An acidic protein surface poses a problem of charge and water. Its carboxylates are well solvated, and a binder that covers them must replace the displaced water with salt bridges or hydrogen bonds of suitable reach and direction. The target here, a hemerythrin-like domain-containing protein from Actinomycetes, presented such a site, largely helical and rich in glutamate and aspartate.

Target sequence: MSDFEITALVLAEHEVFRREFTALDDLPGEELAAAWEGLHAKLEVHAVAEEQLFYPLLAQEADGEQETAEGVHDHNEIRHAAAAVGEQQVGSDGWWEAVRNARQVNADHMAEEETDFFPPFKEAVDEEQREALGMQWLAFHDKHEEADGLSGDDAKVAEVVATEVPEGDPSL

The starting design was a 76-residue minibinder: SQEEEDERIAEEMREKIREKREEKRALKAILRNNDDLDPETRAALEAELAELREDKRELLIELRAFKRRARARRRR

Computed backbone of the complex, before any changes:
Amino acid sequence: MSDFEITALVLAEHEVFRREFTALDDLPGEELAAAWEGLHAKLEVHAVAEEQLFYPLLAQEADGEQETAEGVHDHNEIRHAAAAVGEQQVGSDGWWEAVRNARQVNADHMAEEETDFFPPFKEAVDEEQREALGMQWLAFHDKHEEADGLSGDDAKVAEVVATEVPEGDPSL
Amino acid sequence: SQEEEDERIAEEMREKIREKREEKRALKAILRNNDDLDPETRAALEAELAELREDKRELLIELRAFKRRARARRRR
């Protein structure tokens, strides 16, 4: 069951992102736009799924208020970095510089979740509950693949932040 | 009150954590923006970054332990 609890599933998706960012380097130019758009959409679905299913319990059950604030801040930095890619001509030097920045910002965030956020979560949220969350994680991803992806629900993100981190601004 | 004092102590711990977080972010920015660093300099900065992460982790553990003790006092 360890392969289907939420932290294992989050880690598995982090590995997908590591592979997909690397794979961009090997694509012909005419494939870059579609590959990036697919990766960008997955990053957003991943961030929202964490904000709905992982971070509330990290804050509430694992005394992870500070980790939650940092993680939501990081998600917004990733969103900003990913949006900057769209401001560049695909395949240009500026486009690759923006992709490299998005890759690094995301990689730093993933490593911090894996190293610093997962241990207190696992200590506070037992395996049975993590497995139930894993089923919800899979259902969330199925819904958004069938529903033509997540359109970026800013109201939902704001609601999670306001509810789980009432001090607000991650200028922590 | 005890509740007010507990919150004051927790806020002091959060301030220390924010300071470590900001130092960590600044160092990560240096590493990202300087891809031509010589290997020894890069290794030294990476070691410093690892130390900051460990310091922050220890402060987070301390804060969690403090909050657990405060809750235990209130559950009676």

All structures were computed, and each effect on binding was a judgment drawn from a prediction model's rating of the interface, with nothing measured.

Two binder helices met the target. From the first, R21 engaged target Q66 and E70, K24 paired with E70 and E112, R25 lay against H73, and R32 paired with D108. From the second, K56 shared target E70 and E112, R57 paired with D116, L60 rested on Q66 and E67, R64 paired with E67, and K67 and R71 reached D63. Each new design was made from the best design so far and compared with it.

The mutation R21L, in the first helix, was predicted to weaken binding greatly. The arginine had hydrogen-bonded to target Q66, including its backbone, and formed a salt bridge with E70. Leucine is shorter and its side chain can do neither, which may explain why the mutant could not be placed on the target with confidence.

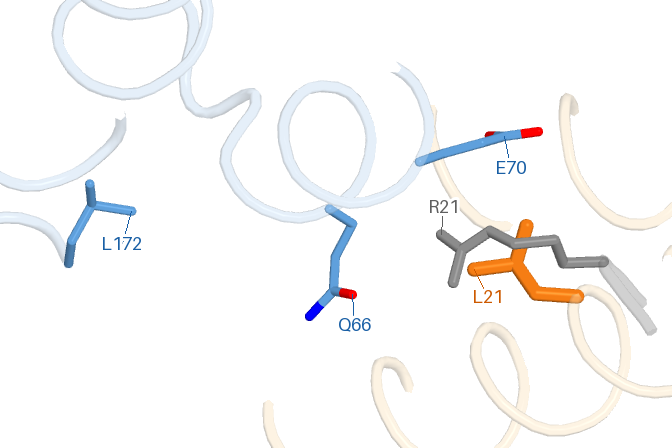
R21L beside target Q66 and E70, with the old side chain in gray, the new one in orange and target residues in blue. The close-ups each come from a single predicted structure, whose polar contacts are dashed; the text counts only contacts that most of the models share.

One turn earlier in that helix, I17L scored below the starting design. The isoleucine had only grazed target Q66, yet its isomer left the binder without a reliable pose. So light a contact did not account for the loss.

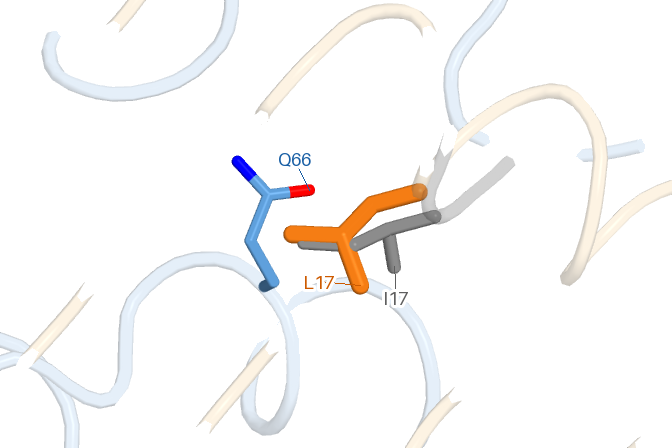
I17L next to target Q66.

R71E, near the end of the second helix, was expected to hurt badly. The arginine had formed a salt bridge with target D63, and no convincing complex emerged with glutamate. Reversing the charge probably turned an attraction to this target loop into a repulsion.

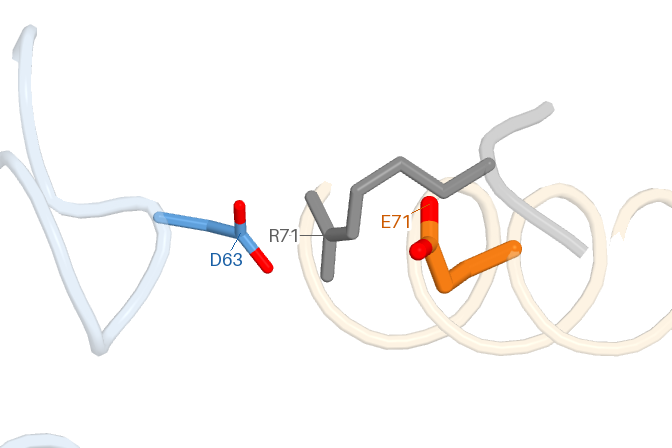
R71E with target D63.

L60E, in the second helix, was predicted to strengthen binding. Leucine had lain against target Q66 and E67; glutamate still touched E67 but brought its negative charge close to both E67 and E70. Charge alone would argue against this result. One possible reading was that a polar side chain suited this polar patch better than a hydrocarbon did, even at some electrostatic cost. The mutant became the best design so far.

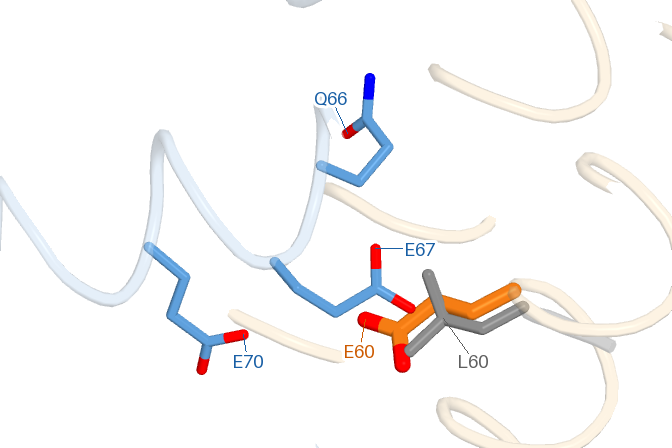
L60E among target Q66, E67 and E70.

A design combining I17L and R25P in the first helix scored far below the L60E design. Binder I17 had rested on target Q66, and R25 had hydrogen-bonded to H73, whereas the double mutant had no dependable pose. Proline cannot make that bond and also lacks the backbone amide hydrogen that a helix needs. It was a plausible culprit, but I17L had already been unfavorable alone, and the two effects could not be separated.

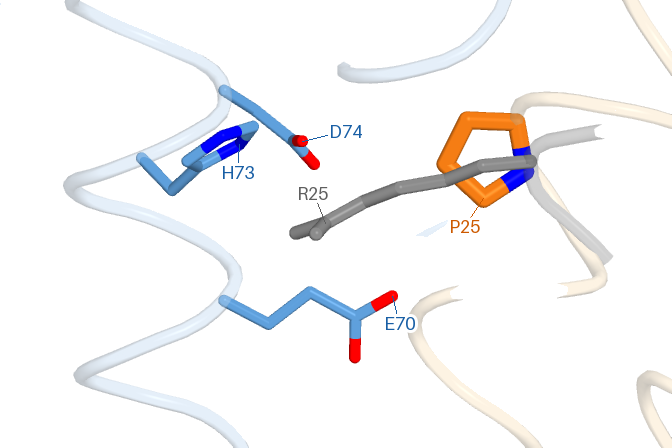
R25P laid onto the earlier design's pose, near target E70, H73 and D74.

R53M, in the second helix, was predicted to be harmless, with no clear gain. Arginine had paired with target D116, while methionine found no lasting partner. The contact of binder I17 with target Q66 and the hydrogen bond from R21 to Q66 also disappeared. The R53 salt bridge therefore seemed dispensable, but the mutation was not adopted at this step.

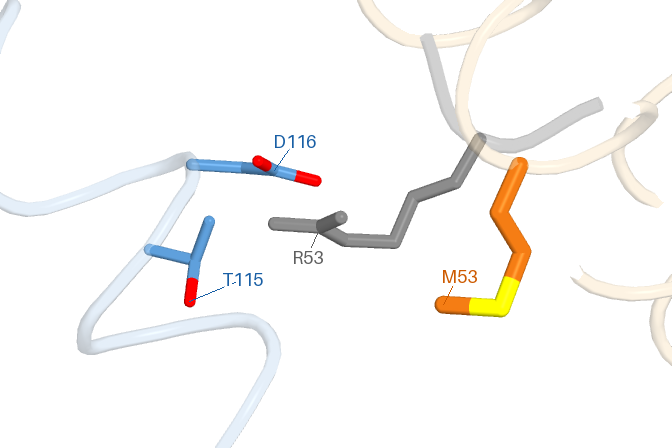
R53M near target T115 and D116.

Placing histidine in the first helix through R21H was predicted to diminish binding sharply. In the best design so far, R21 hydrogen-bonded to target Q66 and lay along E70; with histidine, the binder's placement became uncertain. Histidine is polar, but it is short and mostly neutral. Taken with R21L, this suggested that the position needed the length or positive charge of arginine.

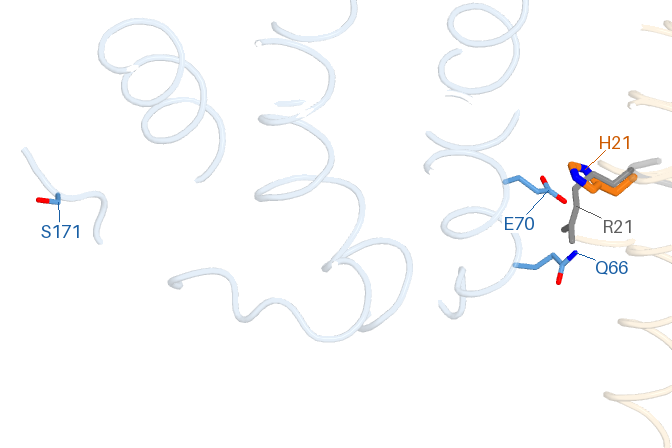
R21H with target Q66 and E70.

L63Y, in the second helix, was expected to help. Leucine had only brushed target Q66, whereas tyrosine settled against it and hydrogen-bonded to E65. The ring probably supplied a broader contact surface while holding its hydroxyl within reach of the target. Y63 was carried forward alongside E60.

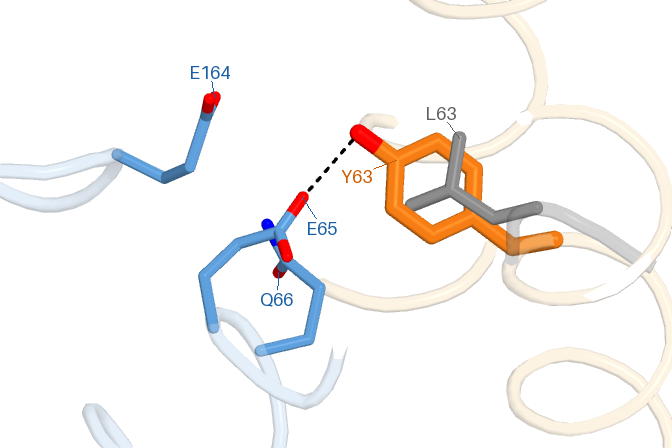
L63Y beside target E65 and Q66.

The pair D35P and E60N scored above the best design so far, and both were kept. Binder position 35, in the loop between the helices, had no consistent contact with the target before or after. At position 60, asparagine preserved the contact with target E67 while removing the negative charge near E67 and E70. Relief of repulsion with polarity retained would fit all three residues tried there. Proline might also have stiffened the loop, however, so neither mutation could take sole credit.

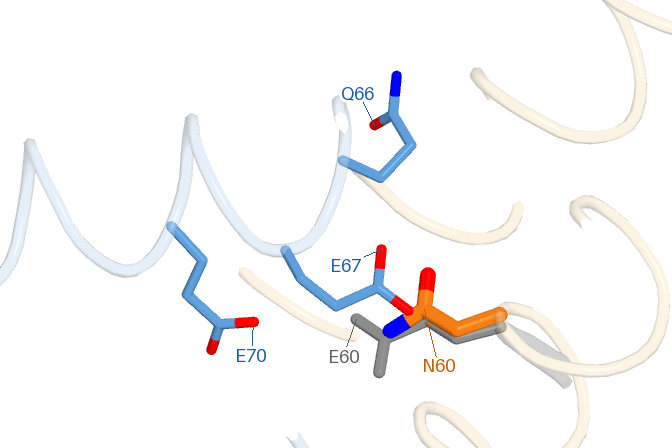
E60N among target Q66, E67 and E70.

R14Q in the first helix and R64F in the second were together predicted to be very harmful. R14 had made only a glancing contact with target Q66, but R64 had lain against D63 and P120 and formed a salt bridge with E67. The mutant gave no trustworthy pose. Loss of that salt bridge seemed the likelier cause, although the design did not isolate it.

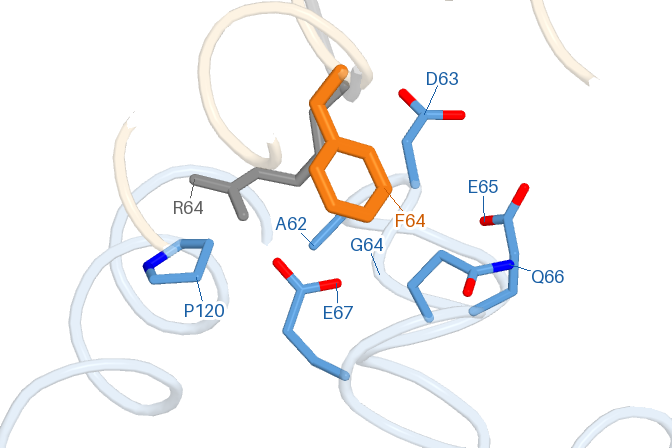
R64F laid onto the earlier design's pose, with target D63, E67 and P120 among its neighbors.

K28R, in the first helix, scored far below the best design so far. Lysine had rested against target D108, and with arginine no pose could be assigned confidently. Both residues are positive, so the bulk or geometry of the guanidinium group may have mattered, but the contacts offered no clear explanation.

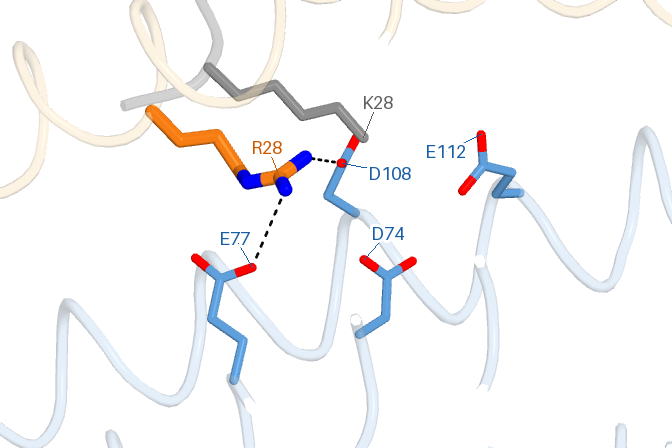
K28R with target D74, E77, D108 and E112.

R32N, toward the end of the first helix, was predicted to boost binding. By this stage the arginine lay against target Q104 and V105 and made a backbone hydrogen bond with R100. Asparagine only skimmed N101, Q104 and V105, but binder K28, one turn away, gained a salt bridge with target D108. The smaller, neutral residue may have let that pair form, or eased repulsion near target R100. The mutation was retained, showing that a residue could lose contacts while the modelled interface improved.

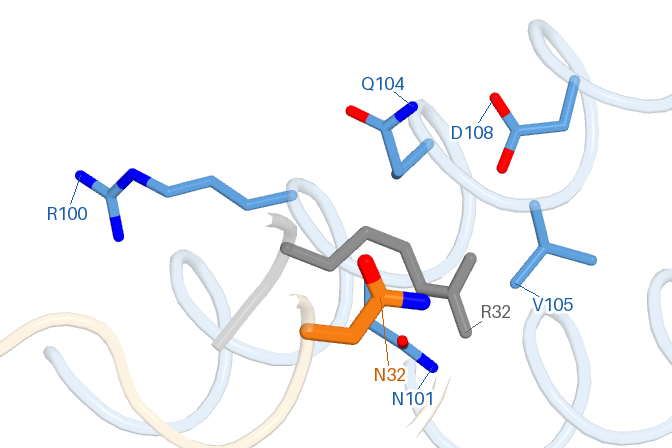
R32N facing target R100, N101, Q104, V105 and D108.

Made in the design that now carried N32, K28R was predicted to weaken binding severely. This time the lysine had a salt bridge with target D108 to lose, and arginine again left the complex poorly defined. Shrinking the neighbor at position 32 had apparently done nothing to accommodate it.

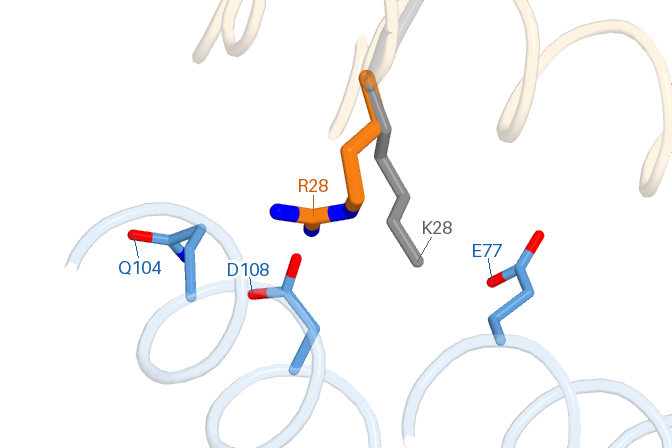
K28R laid onto the earlier design's pose, near target E77, Q104 and D108.

Two mutations in the second helix, K56R and R64N, were jointly expected to hurt a great deal. K56 had bridged target E70 and E112, while R64 had paired with E67 and touched D63 and P120. No reliable pose remained. Arginine might have fitted poorly between the two glutamates, and asparagine lacked the reach and charge of R64. Either could have been responsible, though both designs that replaced R64 had fared poorly.

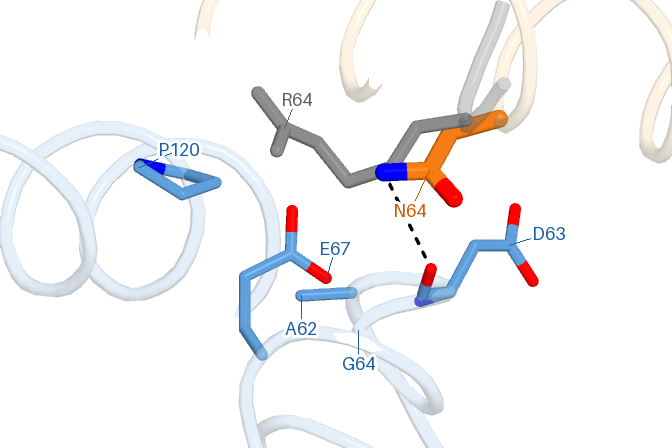
R64N near target D63, E67 and P120.

When R53M was introduced into the updated binder, it was predicted to be helpful. The arginine now paired with target D108 rather than D116, and its methionine replacement just reached E112. Since binder K28 also paired with D108, removing R53 may have relieved competition for one carboxylate. That would fit the earlier neutral result, when R53 had a different partner. M53 was carried forward.

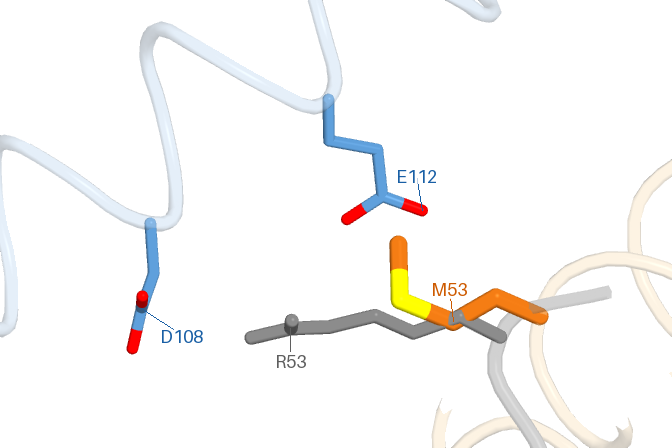
R53M with target D108 and E112.

K28R combined with the reversion N32R scored far below the M53 design. Before the change, binder K28 had paired with target D108, and N32 had hydrogen-bonded to R100 and N101. Afterward the binder shifted, with R28 forming salt bridges to target D74, E77 and D108, and R32 to E77. The arginines may have drawn the first helix toward a neighboring acidic patch at the expense of the overall fit.

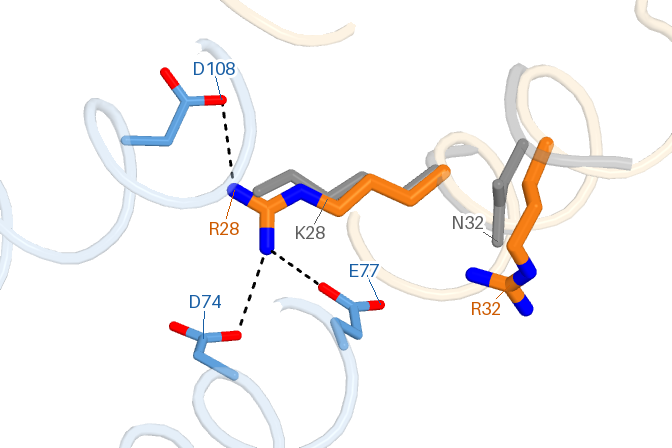
K28R and N32R with target D74, E77 and D108, the old binder laid onto the new pose.

K28R alone, made from the same M53 design, was predicted to diminish binding greatly. Arginine kept the salt bridge with target D108, but the pose moved. Binder R21 and R25 gained salt bridges to target D74, and R21 another to E112. Meanwhile R21 lost its hydrogen bond to Q66, K24 its salt bridge to E70, and K56 its packing against E70. A seemingly conservative mutation had thus rearranged distant contacts, and the new salt bridges apparently did not compensate.

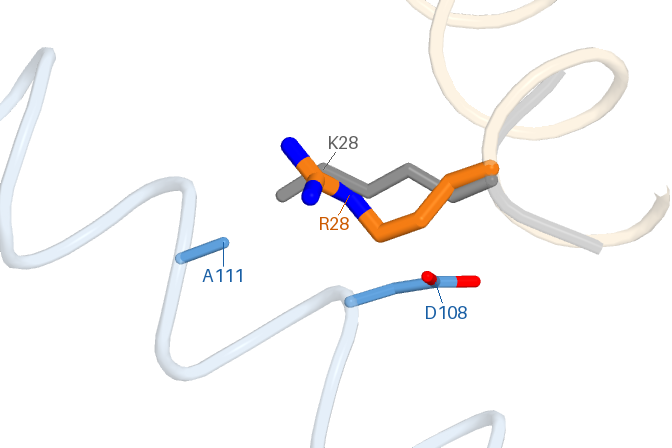
K28R beside target D108 and A111, the old binder laid onto the new pose.

The best design overall carried R32N, D35P, R53M, L60N and L63Y. It scored far above the starting design, and its interface was predicted with confidence.

Final sequence: SQEEEDERIAEEMREKIREKREEKRALKAILNNNPDLDPETRAALEAELAELMEDKRELNIEYRAFKRRARARRRR

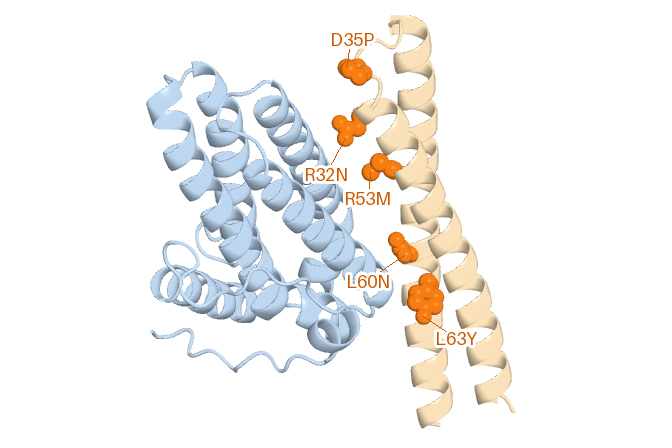
The final complex, with the target in pale blue, the binder in pale orange and side chains that differ from the start as orange spheres.

Against this target, the predictions favored positive side chains placed precisely along the acidic surface. Binder K24 and K56 paired with target E70 and E112, K28 with D108, R57 with D116, R64 with E67, and R71 with D63, while R21 engaged Q66 and E70, and R25 lay against H73. Single mutations gave the clearest support for arginine at 21, lysine at 28, no charge reversal at 71 and, less strongly, isoleucine at 17. The case for R25, K56 and R64 rested on paired mutations, and that for K24 and R57 on contacts alone.

Between these charges, the predictions favored neutral residues: asparagine at 32 by target R100 and N101, a polar residue such as asparagine at 60 by E67, tyrosine at 63 against Q66, and methionine at 53 once the other mutations were present. They disfavored shortening R21 or R64, placing an acid opposite target D63, and probably putting proline within the first helix. They also consistently disfavored arginine at 28, even where it added salt bridges, suggesting that the placement of charge pairs mattered more than their number.